# A minibinder for 7-cyano-7-deazaguanine reductase: side chains at a mixed greasy and charged site

The target is 7-cyano-7-deazaguanine reductase from Druskaviridae, and the chain shown may be one domain of it. Enzymes of this family are known for reducing a nitrile to an amine in the making of a modified tRNA base.

Target sequence: MGDNEVNFRFNPDYDPINSEVLQAVPNPRPDTERTDRHVAKEFSTNCPVDYGVDPDAEDDEVESEGVRDYGEIEIEYVPEDYIVELKSLKYYLMSFEDARISHEEVTAKVWQDLAEILYPDLDEDEAQKRLHVAFDVNPRGGISSQTWVGGIQ

The site poses a mixed chemical problem. Its middle is greasy, with V25, P26, P28 and I83 close together and V21 and L86 to either side. Around that lie charged and polar groups: acidic D15, E20 and E85, basic R29, R34 and K87, and the polar side chains of N18, Q23 and Y91. A binder has to cover the greasy part while giving each charged group a suitable partner.

The starting binder is an 88-residue minibinder that meets this surface with an N-terminal loop, helix 1 and helix 3.

Starting binder sequence: GYYSMTEDEILQYNMKWFAKELDEFEKEIEENGEEYGISKEDIEEFKKLYKEFLESGATDLELYDKLWDIYYKLLTAIENYERREANQ

This is the structural model for those sequences.
């Protein structure tokens, strides 16, 4: 029996991300071409430590709980029939706080969940032209990283 | 052709839309709240905040924040109920 059951944060059935709270509302100006931009400046996750843990590390406190990624999520999109409801977006992004997810996976997940509610009638190729999601990860060890999905054309 | 809504314009629209959509949600929790494990106290708190929000003309951001807090709590209860039912 593995010892992973002593830390339920690493339970593979635990998924705190709440995609169901994310809501779209009808676009109030569907006849106007525009771009909306939202920035979540205090975004964080519980990045999986397994990717970065040196097995030879002598640090007595190598954490099994992960290391937090901090940064900003940037969302930029061209509305069609729908726009995102901003409180639902807040709660959705907050639900990532305890998720065991890398910043690349975060970016893809946020992109996919937003595309689904904002562009339910478009295929992925058309959503890719309209929705851009980026995660700007604050520096750890002097390196800043950014991951993005989608482009605005 | 570029145009962007300000955050305030989006928030005002969201609040007006939210006010219109919660009538059905209120009926849902009144009818089925106990099945979802929602307490009567939480249902009454939601109804009180919703009424106050509507009486403000759906423009009071502090009431909107409080209403969203209780709303999110109730949504979570419903999601937990549905998860339990799916595992039956």
């Amino acid at each position: 029996m593995g010892d992973n059951e002593v830390n339920f944060r690493f339970n593979p059935d635990y998924d705190p991300i709440n995609s169901e709270v994310l809501q779209a509302v009808p676009n109030p100006r569907p006849d106007t071409e525009r771009t909306d931009r939202h920035v979540a400046k205090e975004f964080s996750t519980n990045c999986p430590v397994d990717y970065g843990v040196d097995p030879d590390a002598e640090d007595d406190e190598v954490e099994s709980e992960g290391v937090r990624d901090y940064g900003e999520i940037e969302i930029e999109y061209v509305p069609e029939d729908y726009i995102v409801e901003l409180k639902s977006l807040k709660y959705y992004l907050m639900s990532f706080e305890d998720a065991r997810i890398s910043h690349e996976e975060v970016t893809a997940k946020v992109w996919q969940d937003l595309a689904e509610i904002l562009y339910p009638d478009l295929d992925e190729d058309e959503a890719q032209k309209r929705l851009h999601v980026a995660f700007d990860v604050n520096p750890r060890g002097g390196i800043s990283s950014q991951t993005w999905v989608g482009g605005i054309q | 052709g570029y145009y962007s809504m300000t955050e305030d314009e989006i928030l005002q629209y969201n609040m007006k839309w939210f006010a219109k959509e919660l009538d059905e949600f209120e009926k849902e929790i009144e009818e089925n709240g106990e099945e979802y494990g929602i307490s009567k106290e939480d249902i009454e708190e939601f109804k009180k905040l919703y009424k106050e929000f509507l009486e403000s003309g759906a423009t009071d951001l502090e009431l909107y924040d409080k209403l969203w807090d209780i709303y999110y709590k109730l949504l979570t209860a419903i999601e937990n109920y549905e998860r339990r039912e799916a595992n039956q």

Structures and outcomes alike are computed: whether a change helps or hurts binding is a prediction that no experiment has checked. Each design below is compared with the parent sequence, meaning the best one so far.

## I10->S

What I10->S does, basically, is reduce predicted binding, by a plain margin. The parent sequence stays as it was. Binder residue I10 sits on helix 1 and packs against target L86. Serine at this position hardly reaches L86, and in the loop Y3 loses its packing on R29 and T32 while M5 loses R34. The likely reason is that serine is too small and too polar to replace a greasy contact with a leucine.

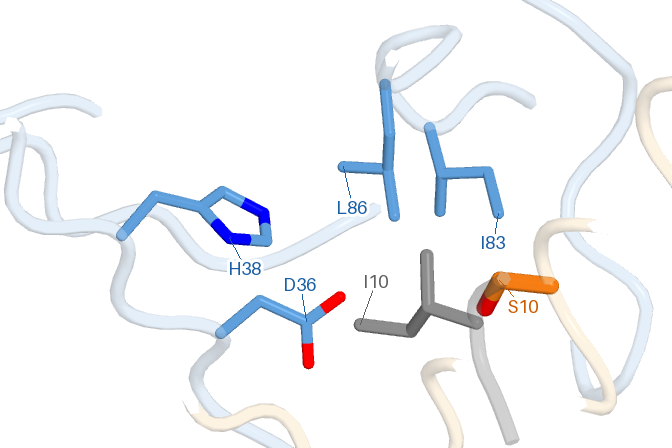
Close-up of I10->S, with the old side chain in gray, the new one in orange and target residues D36, H38, I83 and L86 in blue. Only one of the repeated predictions is pictured each time, with dashes for its possible hydrogen bonds; the discussion ignores those that don't recur across predictions.

## S4->H/E7->I/N14->R/Y64->V

In the S4->H/E7->I/N14->R/Y64->V variant, recognition of the target is predicted to be far poorer than in the parent sequence, which is kept. In the parent, the side chain of S4 hydrogen-bonds to the backbone of T35, and E7 makes only slight contact with L86. N14 packs on E85 and hydrogen-bonds to the backbone of L86, while Y64 hydrogen-bonds to E85 and packs on K87. The model finds no reliable placement for the variant, so there are no new contacts to read. Valine cannot make tyrosine's hydrogen bond to E85, which may contribute, but the four mutations cannot be separated.

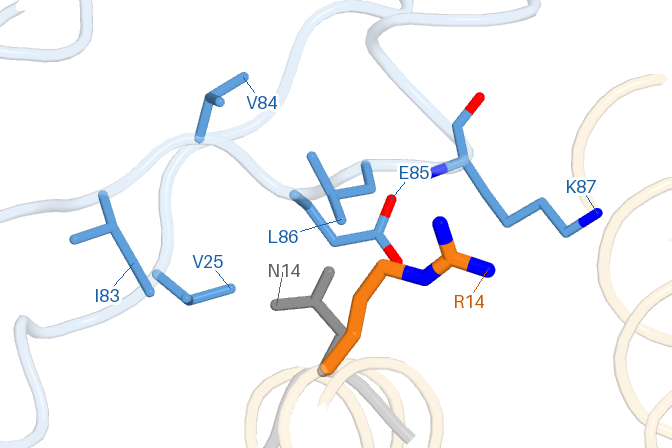
Close-up of N14->R, the variant laid onto the parent's pose, with target residues V25, I83, V84, E85, L86 and K87.

## Y2->K/E7->S/N14->D/Y64->F

All told, the Y2->K/E7->S/N14->D/Y64->F variant is predicted to bind the target more weakly, by a plain margin, and is not carried forward. Here the complex can still be read. K2 loses the packing that Y2 had on T35, and S7 makes no lasting contact. D14 keeps the packing on E85 and the hydrogen bond to the backbone of L86, but now sets one acid beside another. F64 still packs on K87 without the hydrogen bond to E85. Elsewhere L75 gains V21, while M5 loses R34 and L11 loses L86. The repulsion between D14 and E85 is a plausible part of the cost, though no single mutation can be blamed.

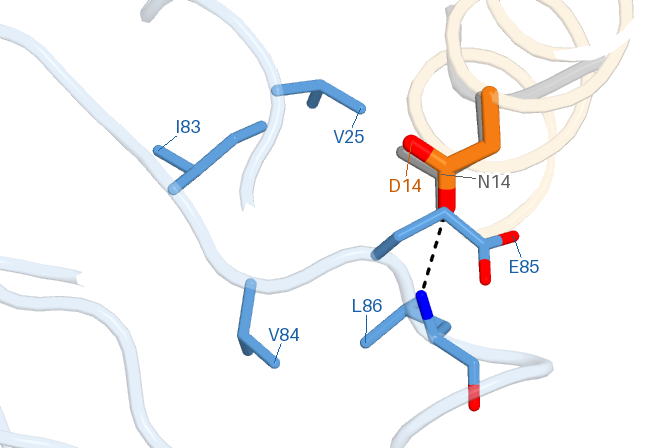
Close-up of N14->D, with target residues V25, I83, V84, E85 and L86.

## Y72->R

With Y72->R, the binder likely ranks alongside the parent sequence, which remains the reference. Position 72 is on helix 3, where the tyrosine packs on V21 and Y91. Arginine packs on the same two residues. F18 of the binder picks up Q23, V25 and E85, while E79 loses its hydrogen bond to N18. Arginine's long side chain can probably cover much the same surface as the tyrosine ring, which would fit the unchanged prediction.

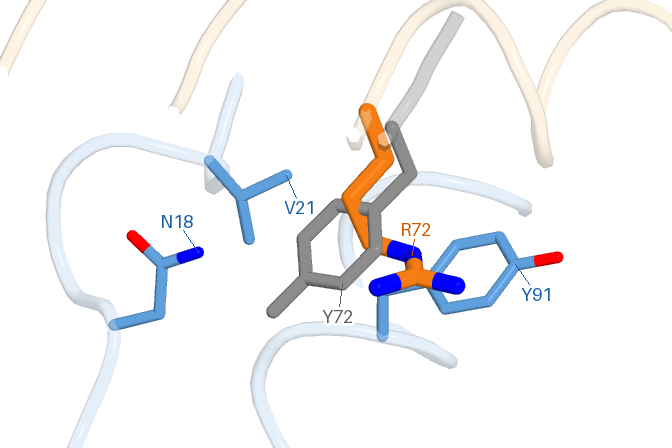
Close-up of Y72->R, with target residues N18, V21 and Y91.

## S4->T/D65->E

What S4->T/D65->E does, basically, is leave predicted binding about as it was, and the parent sequence stands. In the loop, T4 only grazes T35, so the serine's hydrogen bond to that residue's backbone is gone. On helix 3, E65 keeps the salt bridge that D65 makes with K87 and adds some packing on it. W68 also gains a hydrogen bond to E85. Aspartate and glutamate carry the same charge, which likely explains why K87 accepts either.

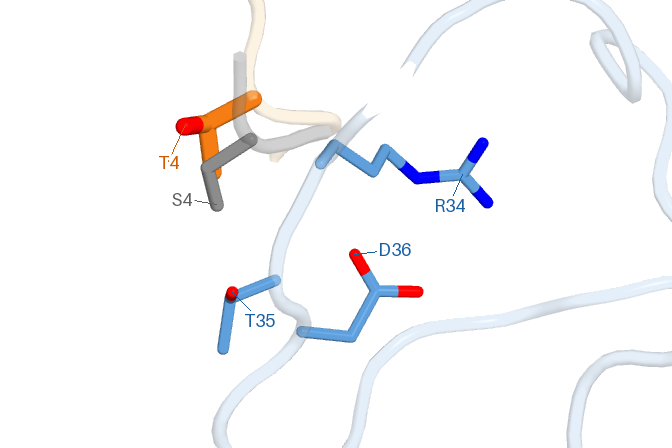
Close-up of S4->T, with target residues R34, T35 and D36.

## S4->E/W68->H

In the S4->E/W68->H variant, recognition of the target is expected to be much poorer than in the parent sequence, so neither mutation is kept. S4 contributes its one hydrogen bond to the backbone of T35. W68, on helix 3, does far more, packing on V21, E85, K87, S88 and Y91. The variant's position on the target cannot be modelled with any certainty. Histidine is smaller and more polar than tryptophan and would probably cover less of that surface, but S4->E changed at the same time and may share the blame.

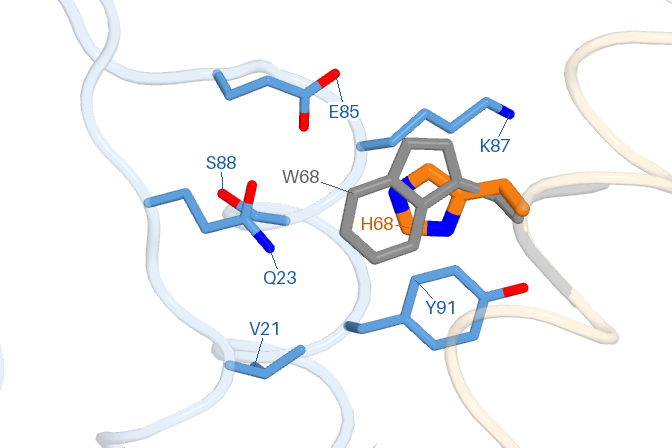
Close-up of W68->H, the variant laid onto the parent's pose, with target residues V21, Q23, E85, K87, S88 and Y91.

## E7->Q/Y13->Q/D65->P/E79->Q

All told, the E7->Q/Y13->Q/D65->P/E79->Q variant is predicted to bind the target much more weakly, and the parent sequence carries on. Y13, on helix 1, packs on V25, P26, P28 and I83 and hydrogen-bonds to the backbone of P26. D65 holds K87 in a salt bridge. E79 hydrogen-bonds to N18 but lies near E20, a like charge, and E7 barely meets L86. None of these contacts can be traced in the variant, whose modelled placement is unreliable. Proline has no charge to offer K87 and fits poorly within a helix, so it may matter here, as may the loss of the tyrosine ring.

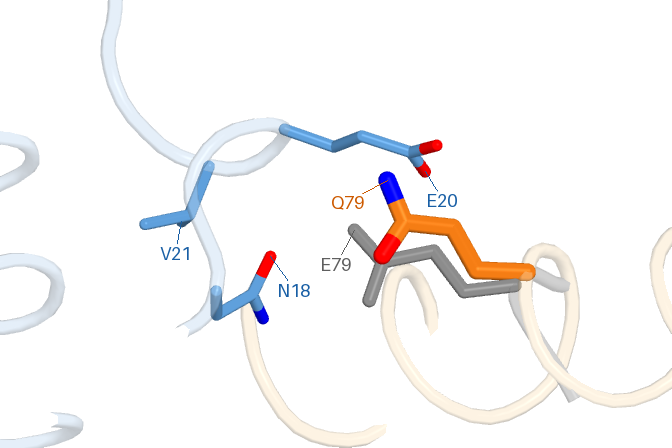
Close-up of E79->Q, the variant laid onto the parent's pose, with target residues N18, E20 and V21.

## E7->K/L11->E/Y13->N/Y64->R

With E7->K/L11->E/Y13->N/Y64->R, the binder likely ranks far below the parent sequence, which is retained. Three of these residues are on helix 1: E7 at the margin of L86, L11 packed on L86, and Y13 over the greasy centre. Y64, on helix 3, serves E85 and K87. The model gives no dependable arrangement for the variant. Polar or charged groups replace greasy or aromatic ones at three positions, a poor match for L86 and the V25 to P28 stretch, though the shares of the individual mutations stay unknown.

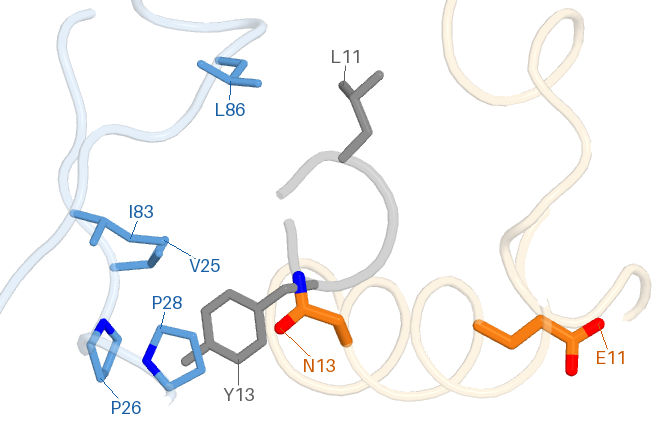
Close-up of Y13->N and L11->E, the variant laid onto the parent's pose, with target residues V25, P26, P28, I83 and L86.

## Y13->M

What Y13->M does, basically, is reduce predicted binding by a large margin, and the tyrosine stays. This time the mutation stands alone, so the result belongs to position 13. The tyrosine packs on V25, P26, P28 and I83 and hydrogen-bonds to the backbone of P26. With methionine, the model no longer settles on a convincing complex. Methionine is greasy and fairly long, so greasiness alone seems not to be enough; the aromatic ring, the hydroxyl or both are probably needed.

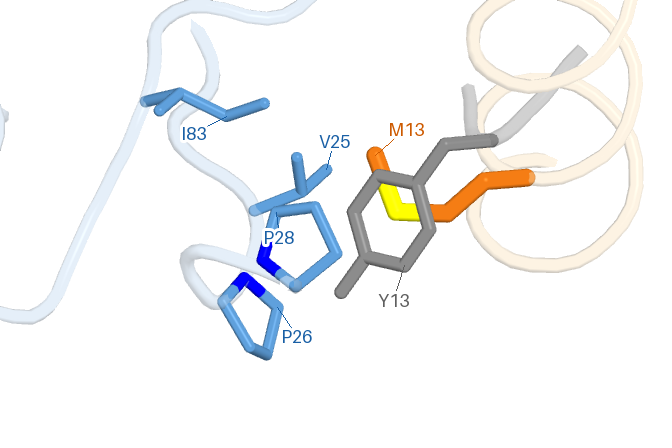
Close-up of Y13->M, with target residues V25, P26, P28 and I83.

## Y2->L

In the Y2->L variant, recognition of the target is predicted to be improved over the parent sequence, by a plain margin. L2 is carried forward. Position 2 is in the N-terminal loop, where the tyrosine packs on T35. Leucine packs on E33 instead. One modest contact replaces another, and a greasy side chain beside an acid is no obvious gain, so the contacts do not explain the improvement.

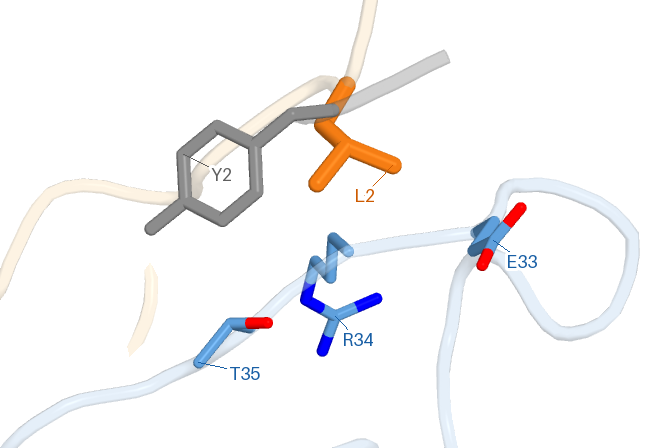
Close-up of Y2->L, with target residues E33, R34 and T35.

## M5->F/D65->P/Y72->L/L75->M

All told, the M5->F/D65->P/Y72->L/L75->M variant is predicted to bind the target far more weakly, and the parent sequence with L2 is kept. In that parent, M5 packs on P28 and R34, D65 pairs with K87, and L75 just brushes V21 and Q23. Y72 packs on V21 and Y91 and now also hydrogen-bonds to N18. The variant has no trustworthy modelled pose. Proline removes the charge that faces K87 and leucine cannot hydrogen-bond to N18; either loss may count, but they arrive together.

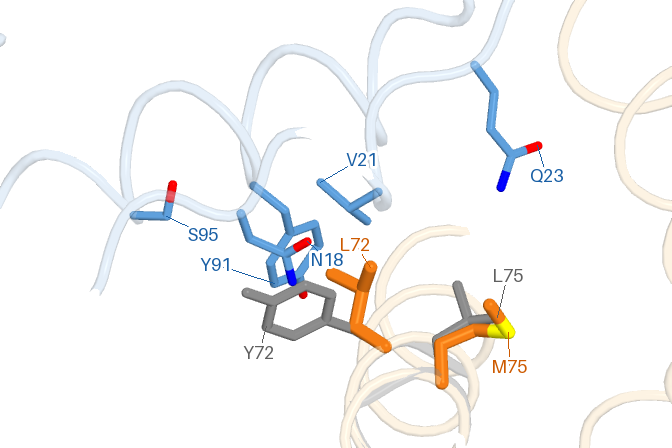
Close-up of Y72->L and L75->M, the variant laid onto the parent's pose, with target residues N18, V21, Q23, Y91 and S95.

## L11->Q/Y13->I/Y72->K/E79->L

With L11->Q/Y13->I/Y72->K/E79->L, the binder likely ranks far below the parent sequence, which does not change. L11 packs on L86, Y13 covers the greasy centre, and Y72 holds N18, V21 and Y91. E79 hydrogen-bonds to N18 and packs on E20 despite the like charge. The computed complex is again too uncertain to show what replaces these contacts. Isoleucine is greasy but has neither ring nor hydroxyl, which is in line with the result for methionine at 13, although three other positions changed too.

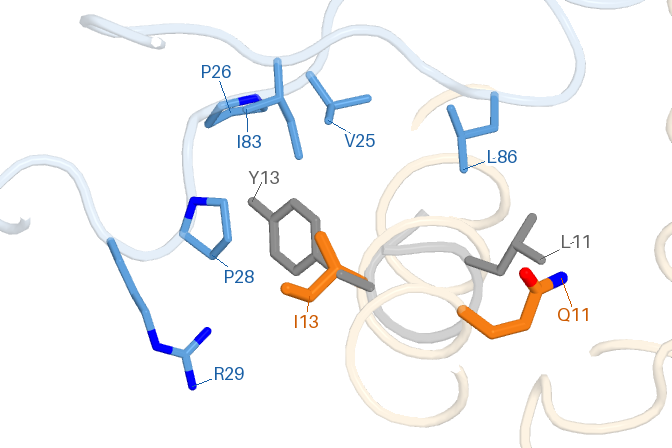
Close-up of Y13->I and L11->Q, the variant laid onto the parent's pose, with target residues V25, P26, P28, R29, I83 and L86.

## D69->F/E79->I

What D69->F/E79->I does, basically, is boost predicted binding by a large margin, and both mutations join the parent sequence. Both positions are on helix 3. D69 hydrogen-bonds to Y91, whereas F69 only skims it. I79 gives up the hydrogen bond to N18 but still packs on E20. Nearby, L75 now packs on V21, and R83 hydrogen-bonds to the backbone of D15 and I17. Taking an acid away from E20 probably relieves a repulsion, but the two mutations were not tested apart.

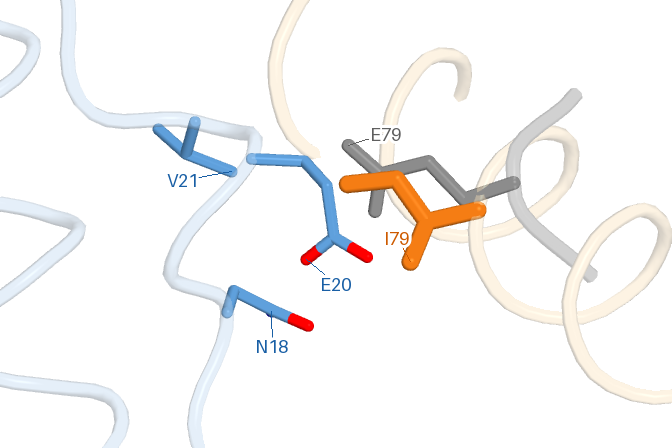
Close-up of E79->I, with target residues N18, E20 and V21.

## F69->T/Y72->M

In the F69->T/Y72->M variant, recognition of the target is predicted to be plainly poorer than in the parent sequence, so F69 and Y72 remain. T69 hydrogen-bonds to Y91, a contact that phenylalanine does not make. M72 still packs on V21 and Y91 but loses the hydrogen bond to N18. Methionine has no hydroxyl to replace the tyrosine's, which may account for some of the loss; the share due to position 69 is unclear.

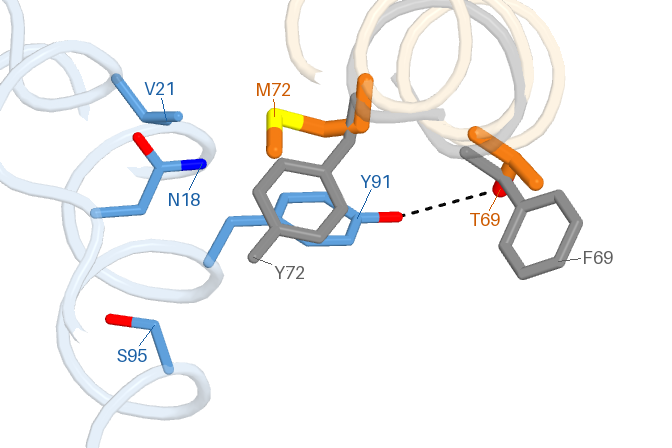
Close-up of Y72->M and F69->T, with target residues N18, V21, Y91 and S95.

## L75->K

All told, the L75->K variant is predicted to bind the target about as well as the parent sequence, and leucine is kept. L75 packs on V21 from helix 3, while K75 has only light contact with E20 and V21. Around it, W68 packs on V21, T76 hydrogen-bonds to N18 and I79 packs on N18, but Y3 loses T32 and M5 loses R34. Lysine gives up greasy packing but brings a charge opposite to that of E20, and these effects may roughly cancel.

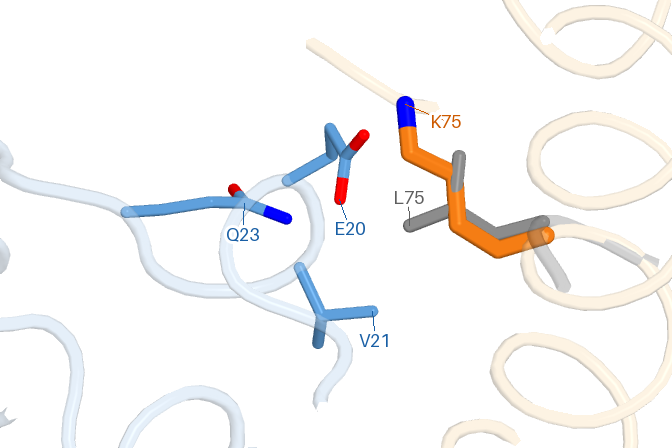
Close-up of L75->K, with target residues E20, V21 and Q23.

## N14->Q/E21->Q/L61->E/N80->Q

With N14->Q/E21->Q/L61->E/N80->Q, the binder likely ranks above the parent sequence, by a plain margin, and all four mutations are adopted. Q14 keeps the packing on E85 and hydrogen-bonds to the backbone of both V84 and L86, where N14 reached only L86. Q21 has no lasting contact, nor did the glutamate before it. E61 loses a faint touch on K87, and Q80 comes lightly against D15 and N18. T76 gains a hydrogen bond to N18, while Y3 loses T32, M5 loses R34 and I10 loses L86. Glutamine has the same amide as asparagine on a longer chain, which may help it reach V84, but the gain belongs to the set.

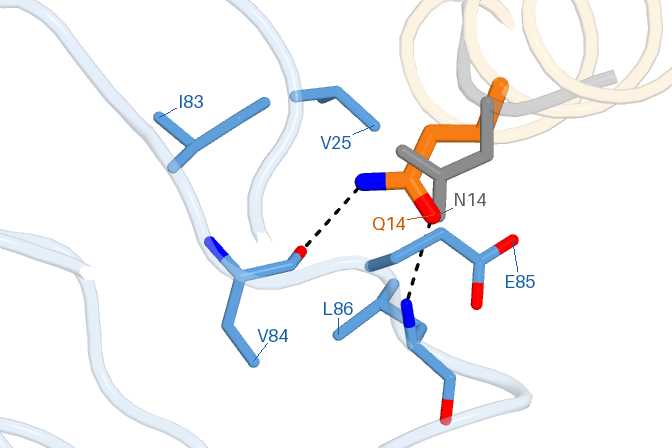
Close-up of N14->Q, with target residues V25, I83, V84, E85 and L86.

## The final design

This last variant is the best overall, and is predicted to bind far better than the starting binder. It carries L2, Q14, Q21, E61, F69, I79 and Q80.

Final binder sequence: GLYSMTEDEILQYQMKWFAKQLDEFEKEIEENGEEYGISKEDIEEFKKLYKEFLESGATDEELYDKLWFIYYKLLTAIIQYERREANQ

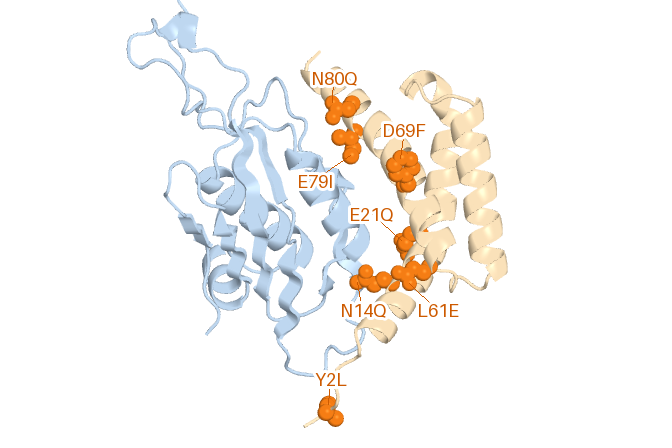
The whole final complex, with the target in pale blue, the binder in pale orange and the side chains that differ from the start as orange spheres.

## What this target wants from a binder

The predictions favor a tyrosine at position 13 above all. It meets the greasy stretch around P26 and P28 and hydrogen-bonds to the backbone of P26. Methionine alone is predicted to cost a great deal, and glutamine, asparagine and isoleucine appear only in combinations that fare just as badly.

Beside it, position 14 seems to want a neutral side chain that can hydrogen-bond to the backbone of V84 and L86. Glutamine is in the best design, while aspartate, which sits acid to acid with E85, and arginine appear only in weaker sets. A greasy residue is favored at position 10, where serine alone is worse, even though isoleucine no longer packs on L86 in the final model.

On helix 3, an acid at 65 suits K87, and aspartate and glutamate look interchangeable. Proline there is best avoided, though it was never tested alone. Keeping W68 and Y64 is the cautious choice: one offers broad packing, the other a hydrogen bond to E85 along with packing on K87, and their replacements appear only in losing combinations. Position 72 needs a side chain that covers V21 and Y91. Tyrosine adds a hydrogen bond to N18, and arginine was tolerated in the starting binder. Position 75 accepts leucine or lysine.

Near E20, the predictions favor a greasy residue at 79 over another acid, with R83 close by to form a salt bridge with E20. That lesson comes from a paired change with D69->F, so its share is uncertain. Leucine at position 2 is favored on its own evidence, for reasons the contacts leave open.